# Mutations in a nanobody designed against a peptidase C39-like domain

The starting design is a 112-residue nanobody modelled against a peptidase C39-like domain-containing protein, which it meets with all three CDRs and part of its framework. All structures and changes in binding described here come from computation rather than experiment.

Target sequence: MMQHLMQPTPDSCMATCMGMIVGLSADQAYNEFHERLYYKRDKGEWYDDILDEYKIPYSYGHPRKNTIFGDAIFILTTPSLNMKGGTHAILALSTFEGNIRILDPIRGWPLKKYYVWGEPNLPNEVELTSWSVDLIIPARLEVK

Starting nanobody: EVQLVESGGGLVQAGGSLRLSCVASGITFGNGKNAWYRQPPGNERDWVATIPGNKILYADSVKGRFTVSRDNAKNTLYLQMNSLEPEDTATYYCWDKRADIWGQGTLVTVSS

Predicted complex (target, then binder):
Amino acid sequence: MMQHLMQPTPDSCMATCMGMIVGLSADQAYNEFHERLYYKRDKGEWYDDILDEYKIPYSYGHPRKNTIFGDAIFILTTPSLNMKGGTHAILALSTFEGNIRILDPIRGWPLKKYYVWGEPNLPNEVELTSWSVDLIIPARLEVK
Amino acid sequence: EVQLVESGGGLVQAGGSLRLSCVASGITFGNGKNAWYRQPPGNERDWVATIPGNKILYADSVKGRFTVSRDNAKNTLYLQMNSLEPEDTATYYCWDKRADIWGQGTLVTVSS
Repeated sequence: MMQHLMQPTPDSCMATCMGMIVGLSADQAYNEFHERLYYKRDKGEWYDDILDEYKIPYSYGHPRKNTIFGDAIFILTTPSLNMKGGTHAILALSTFEGNIRILDPIRGWPLKKYYVWGEPNLPNEVELTSWSVDLIIPARLEVK
Repeated sequence: EVQLVESGGGLVQAGGSLRLSCVASGITFGNGKNAWYRQPPGNERDWVATIPGNKILYADSVKGRFTVSRDNAKNTLYLQMNSLEPEDTATYYCWDKRADIWGQGTLVTVSS
């Protein structure tokens, strides 16, 4: 079962998403991936370079579709809830039965809002309604 | 057999614009990963922009001035370069991840 990780810094959502996928701690994922994924001086690395290193198969998101369906992990780009005009990386865990669970790396930060699938139940929760699909990683998951 | 051919380079004054093209044969770009790199005279090849699937990534030095796009009907990758600066002078190369091949390059010279 994939465990939610809280991003250790305001700008490390991408590295944290990768940590959840490859099974590192938030600090390990930060140390291994954050500079590679966030700083543009690097050689244009992105999620797929890390997935290739870990030999995890994936497909790229479709330009005109954002459907979340099937037994898979979806890496999503969303509007940032906490930085106007910015973007934010989250995971959607999907099953063939249609269950969807959002893992938002900002969840757990004081006073920060985070995305959920469906009706919000807490003041910090915001229903996810806008996203693009970056990568799709086939996986059999149990969503609680 | 499998080739990438860049075109559209030339001499342009600072502040000007150019559009580079990269036509693939023997492979299909599709929804894959493609990139532009450049090699300034006497220097190593630098990353410019990447289009992995439907995402677009830019080097900080070109962000806001350059736009990459891909036309799958024409099997062509484009680089629209605006507000060109002398530091943009380089040979520009197209790259395809699946085949791991490069084009021959097209020279862009930005004057004064």

Numbering runs sequentially along each chain, without an antibody scheme, and residues are the nanobody's unless assigned to the target.

Two lysines face an acidic helix: Lys33 in CDR1 forms salt bridges with target Asp48 and Asp49, while Lys97 in CDR3 pairs with target Asp48 and Asp52 and hydrogen-bonds to target Tyr58. In CDR2, Pro52, Lys55 and Leu57 gather around target Trp46. Asn31 and Asn54 hydrogen-bond to the backbone of a target loop at Gly61 and His62, respectively, and framework Trp47 rests against target Lys43 and Gly44.

Each mutant is built on, and compared with, the best design so far, called the incumbent.

## 1. N31D and G53R

Together, N31D and G53R make predicted binding much weaker. Asn31 had bonded to the backbone of target Gly61, and Gly53 only grazed target Tyr60. The mutant cannot be placed reliably, so a lost hydrogen-bond donor and crowding by arginine are only possible explanations.

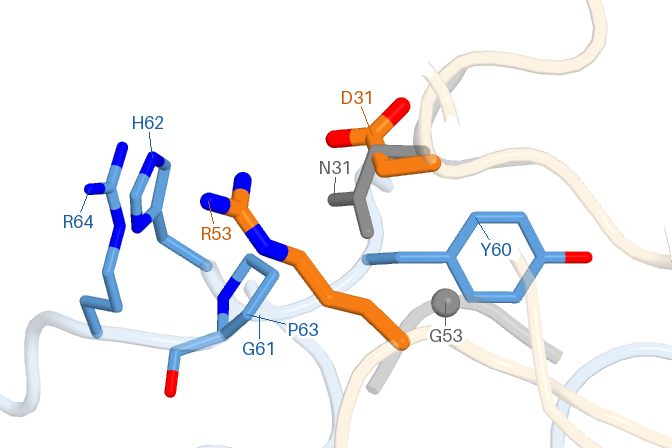
N31D and G53R overlaid on the earlier pose, with old side chains gray, new ones orange and target Tyr60 through Arg64 blue. In every panel, a dashed line is a polar contact in that particular model; the text counts only contacts that most of the models share.

## 2. N54P

With N54P in CDR2, predicted affinity is far lower. Asn54 lay against target His62 and Pro63 and bonded to the former's backbone. Proline cannot donate a hydrogen bond and restricts loop shape, which may be costly in this background, but there is no dependable model of the complex to confirm it.

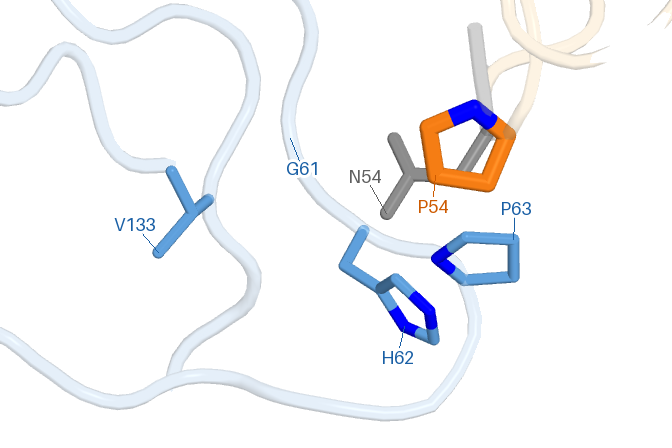
N54P superimposed on the earlier pose, beside target Gly61, His62, Pro63 and Val133.

## 3. P52V

P52V raises predicted affinity, and this mutant becomes the incumbent. Valine, like proline, offers a nonpolar surface to target Trp46 and Tyr60. The gains appear nearby: Asn31 bonds to the backbone of target Tyr60, Asn54 bonds to target Ser132, and Lys55 forms a salt bridge with target Asp134. Removing the proline ring may let CDR2 settle more favorably.

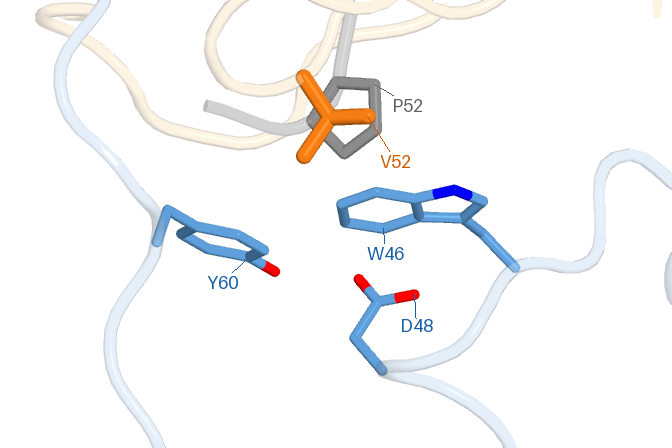
P52V with target Trp46, Asp48 and Tyr60.

## 4. L57S and K97D

The pair L57S and K97D leaves predicted binding far weaker, with no trustworthy placement on the target. In the incumbent, Leu57 covers target Trp46, and Lys97 pairs with target Asp48, Asp49 and Asp52. Serine offers less nonpolar surface and aspartate would face like charges, so either mutation could be responsible.

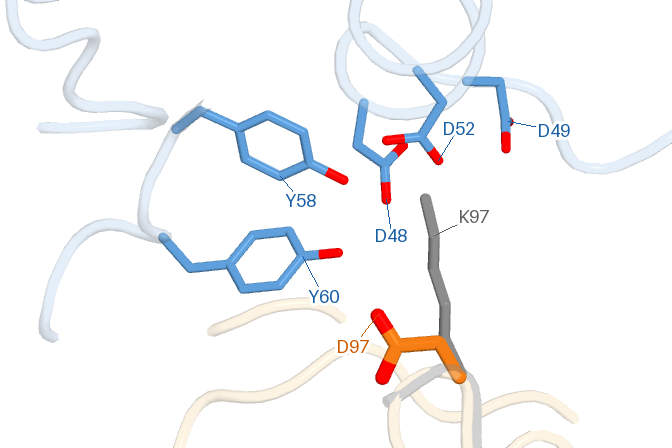
K97D laid onto the earlier pose, near target Asp48, Asp49, Asp52 and Tyr58.

## 5. N31Y and K97R

Combining N31Y with K97R sharply lowers predicted affinity. Tyr31 reaches target His62 and Pro63 but gives up the backbone bonds to target Tyr60 and Gly61. Arg97 retains salt bridges to target Asp49 and Asp52, while the links to target Asp48 and Tyr58 disappear. The larger side chains may fit less well, though their effects cannot be separated.

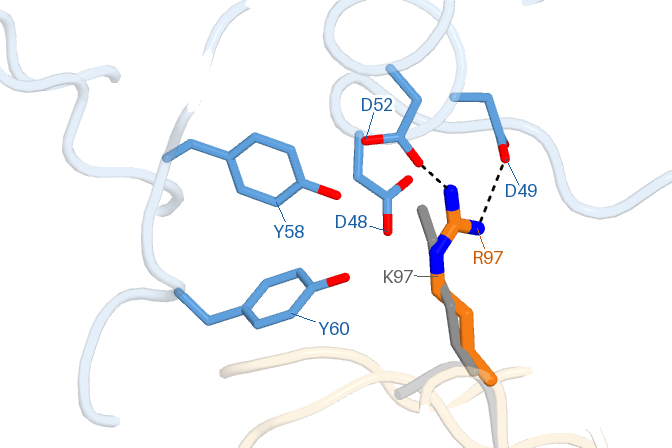
K97R with target Asp48, Asp49, Asp52 and Tyr58.

## 6. N31T, K55V and K97S

For the triple mutant N31T, K55V and K97S, predicted binding is much weaker. Thr31 touches target His62 and Pro63 without the asparagine's backbone bonds. Val55 still meets target Trp46, but loses lysine's hydrogen bond to target Thr77 and salt bridge to target Asp134. Ser97 makes no lasting contact. Removing two positive charges probably suits this acidic surface poorly.

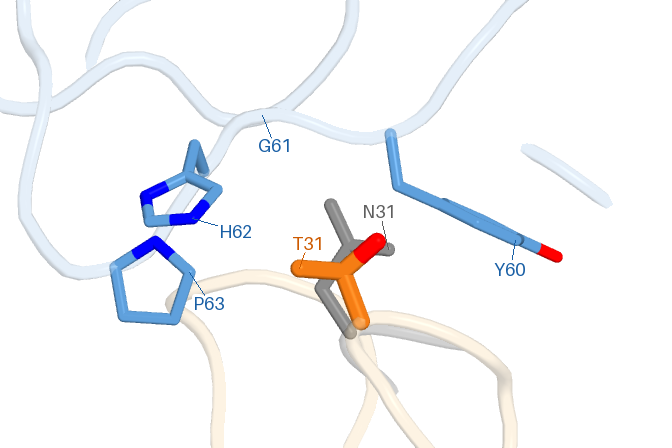
N31T beside target Tyr60, Gly61, His62 and Pro63.

## 7. K55V and K97H

When K55V accompanies K97H, predicted affinity is again far lower, and the binding orientation is uncertain. Both lysines had paired with target aspartates. Valine is uncharged and histidine mostly so at neutral pH, making lost charge pairing a plausible cause.

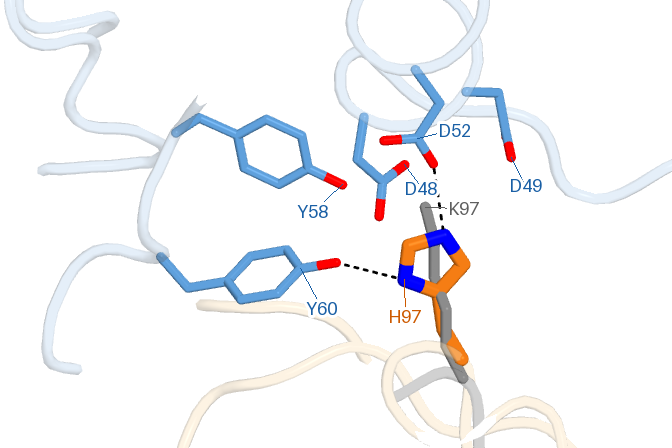
K97H with target Asp48, Asp49, Asp52 and Tyr58.

## 8. K33R and N54P

K33R with N54P gives stronger predicted binding, and both join P52V in the incumbent. Arg33 keeps the salt bridges to target Asp48 and Asp49, and its broader side chain adds contact with target Tyr60 and a bond to the backbone of target Gly44. Pro54 trades a hydrogen bond to target Ser132 for wider packing across target Gly61, Pro63, Ser132 and Val133. Meanwhile, Asn31 loses both bonds to the target backbone, and Lys97 touches target Asp48 without a salt bridge.

Since N54P alone was harmful in the starting design, its effect may depend on Val52, Arg33 or both.

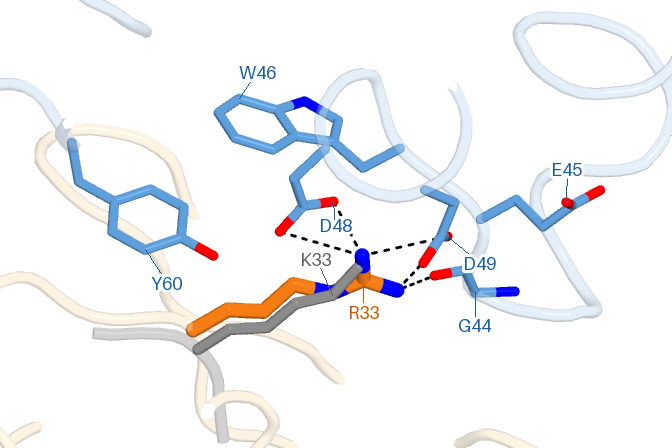
K33R among target Gly44, Trp46, Asp48, Asp49 and Tyr60.

## 9. N34G

N34G leaves predicted affinity essentially unchanged and is not carried forward. Neither asparagine nor glycine at this CDR1 position engages the target consistently, which fits the neutral result.

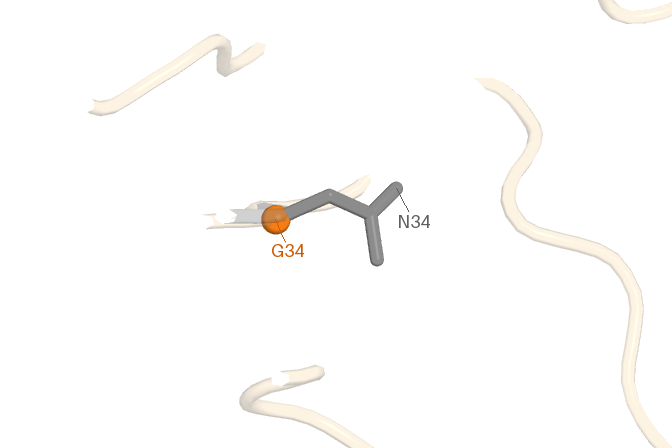
N34G, with no target residue near enough to draw.

## 10. N34G and K55R

Predicted binding for N34G plus K55R is weaker. Position 34 remains out of contact and was neutral alone, pointing to K55R as the likelier cause. Arg55 preserves the links to target Thr77 and Asp134 but leaves target Trp46, which Arg33 now touches. That exchange may be unfavorable in this background.

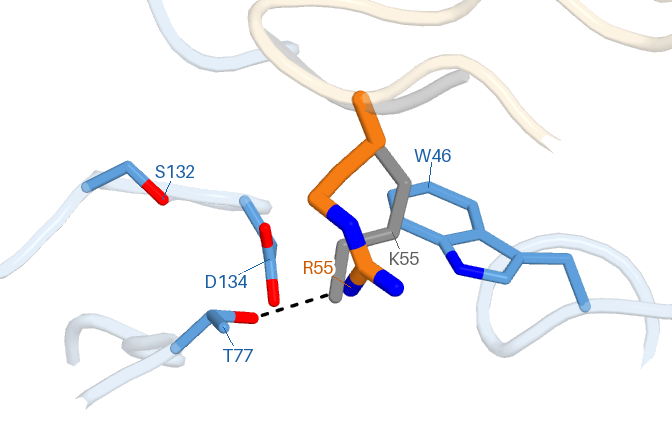
K55R with target Trp46, Thr77, Ser132 and Asp134.

## 11. P54L and K97R

Introducing P54L and K97R makes predicted affinity much lower. Of the proline's partners, Leu54 retains only target Pro63. Arg97 actually gains contacts, pairing with target Asp48, Asp49 and Asp52, and Asn31 recovers its bond to target Gly61. Lost packing at position 54 may outweigh these additions, although this mutant isolates neither mutation.

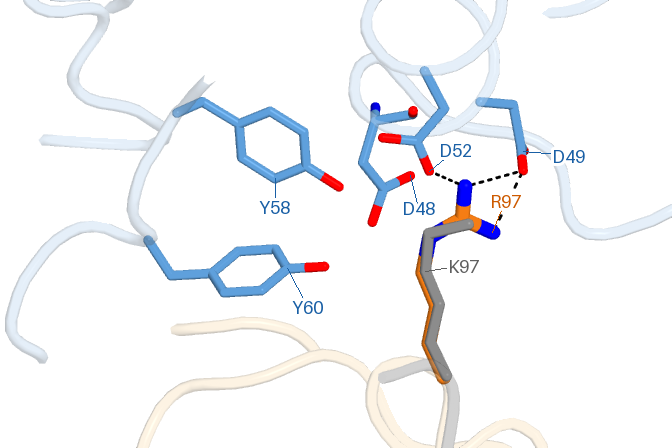
K97R near target Asp48, Asp49, Asp52, Tyr58 and Tyr60.

## 12. G32D, K55R and I56L

With G32D, K55R and I56L, predicted affinity is higher, and all three enter the incumbent. Asp32 in CDR1 lies against target Tyr60, which glycine scarcely reached. Arg55 again leaves target Trp46, but rests against both target Thr77 and Asp134 while keeping its polar links to them. Position 56 stays off the interface. Elsewhere, Trp47 gains a backbone-to-backbone hydrogen bond with target Asp42, and Asn31 touches target Gly61.

K55R also appeared in the unfavorable mutant 10, so its new companions probably supply the benefit or help accommodate the arginine.

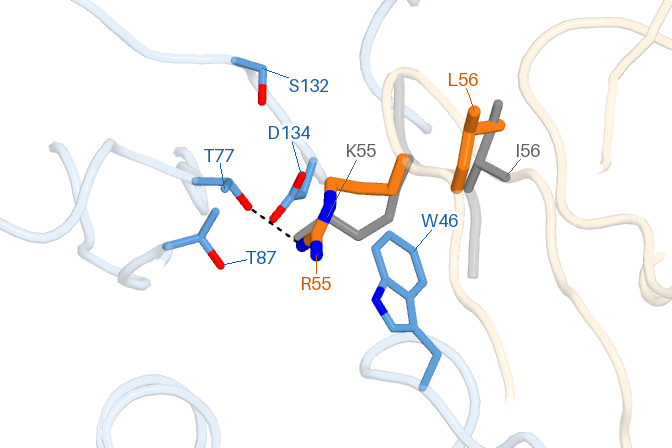
K55R and I56L with target Trp46, Thr77, Ser132 and Asp134.

## 13. P54L

On its own, P54L greatly weakens predicted binding. Leucine keeps contact with target Pro63 but loses the target strand residues Ser132 and Val133. Trp47 also parts from target Asp42, and Arg55 fits less closely against target Asp134, although Asn31 regains its backbone bonds. Proline's compact ring may hold CDR2 in a shape that seats the wider interface. P54L could therefore explain mutant 11 without any harm from K97R.

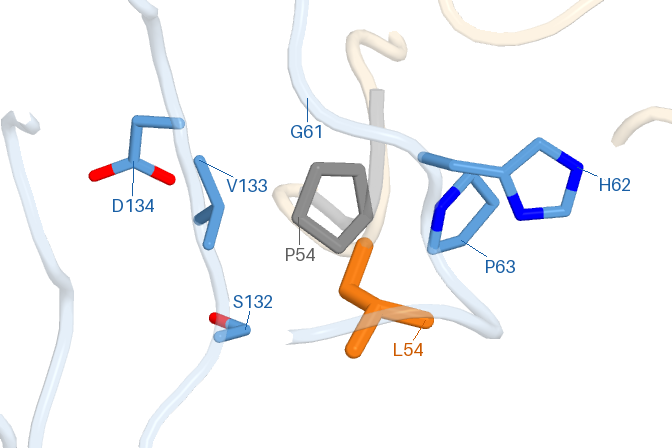
P54L beside target Pro63, Ser132, Val133 and Asp134.

## 14. R33K, G53A and R55K

The combination of R33K, G53A and R55K has far lower predicted affinity. Both lysines maintain the salt bridges, but Lys33 lacks arginine's bond to target Gly44 and its contact with target Trp46, which Lys55 now meets. Ala53 presses against target Gly61, and Trp47 loses its backbone bond to target Asp42. Conserving charge appears insufficient, though the contacts do not single out one cause.

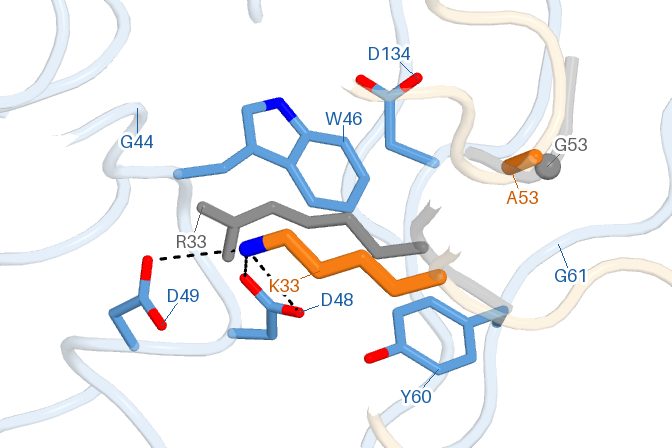
R33K and G53A with target Gly44, Trp46, Asp48, Asp49 and Gly61.

## 15. D32I, P54T and R55N

After D32I, P54T and R55N, predicted binding is much weaker, and the incumbent stands. Ile32 still meets target Tyr60. Thr54, like leucine, retains only target Pro63, and Asn55 replaces the salt bridge to target Asp134 with a hydrogen bond while losing target Thr77. Leu57 also separates from target Trp46. These losses suggest that the CDR2 mutations are the more damaging ones.

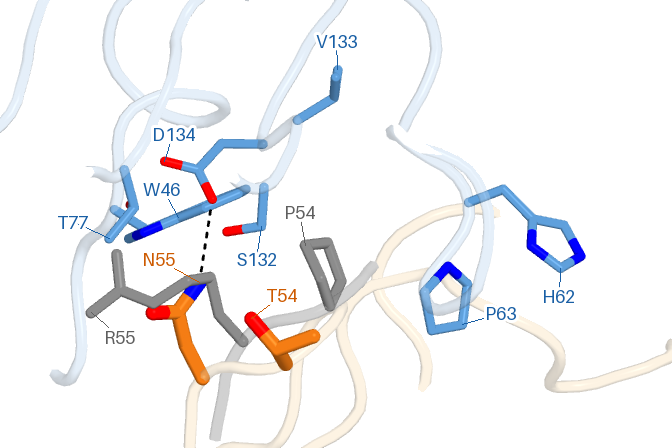
P54T and R55N with target Trp46, Pro63, Thr77, Ser132, Val133 and Asp134.

## The final design and what the target favors

The best design is mutant 12, carrying G32D, K33R, P52V, N54P, K55R and I56L. Its predicted binding is far stronger than the starting design's, and its interface is modelled with confidence.

Final nanobody: EVQLVESGGGLVQAGGSLRLSCVASGITFGNDRNAWYRQPPGNERDWVATIVGPRLLYADSVKGRFTVSRDNAKNTLYLQMNSLEPEDTATYYCWDKRADIWGQGTLVTVSS

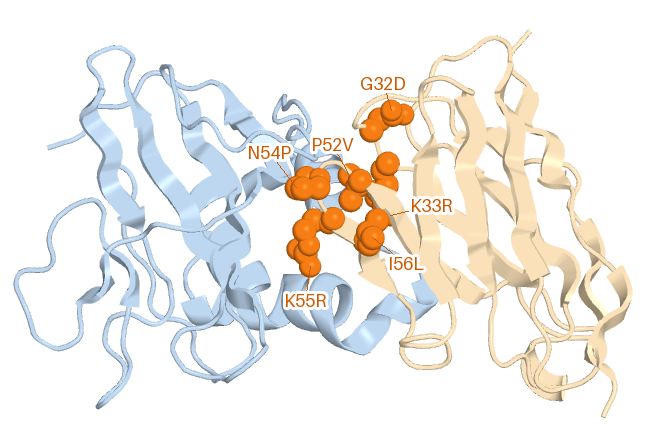
The final complex, with the target pale blue, the nanobody pale orange and side chains that differ from the start as orange spheres.

The predictions favor long, positive side chains at two acidic sites: Arg33 and Lys97 against target Asp48, Asp49 and Asp52, and position 55 against target Asp134, where the choice of arginine or lysine appears to depend on neighboring residues. Target Trp46 and Tyr60 are best matched here by nonpolar Val52 and Leu57, with added contact from Asp32. Once Val52 and Arg33 are present, proline is preferred at position 54, spanning target Pro63, Ser132 and Val133. Framework Trp47 and Tyr37 complete the interface by bonding to the backbone of target Asp42 and Lys43, respectively.

The predictions argue against leucine at position 54, and probably threonine too. They also disfavor removing positive charge at positions 55 and 97, although those changes occur only in combinations. Backbone bonds from Asn31 are a poor guide, since they return in several mutants with much lower predicted affinity. The favored binder combines charge pairing with a closely fitted CDR2.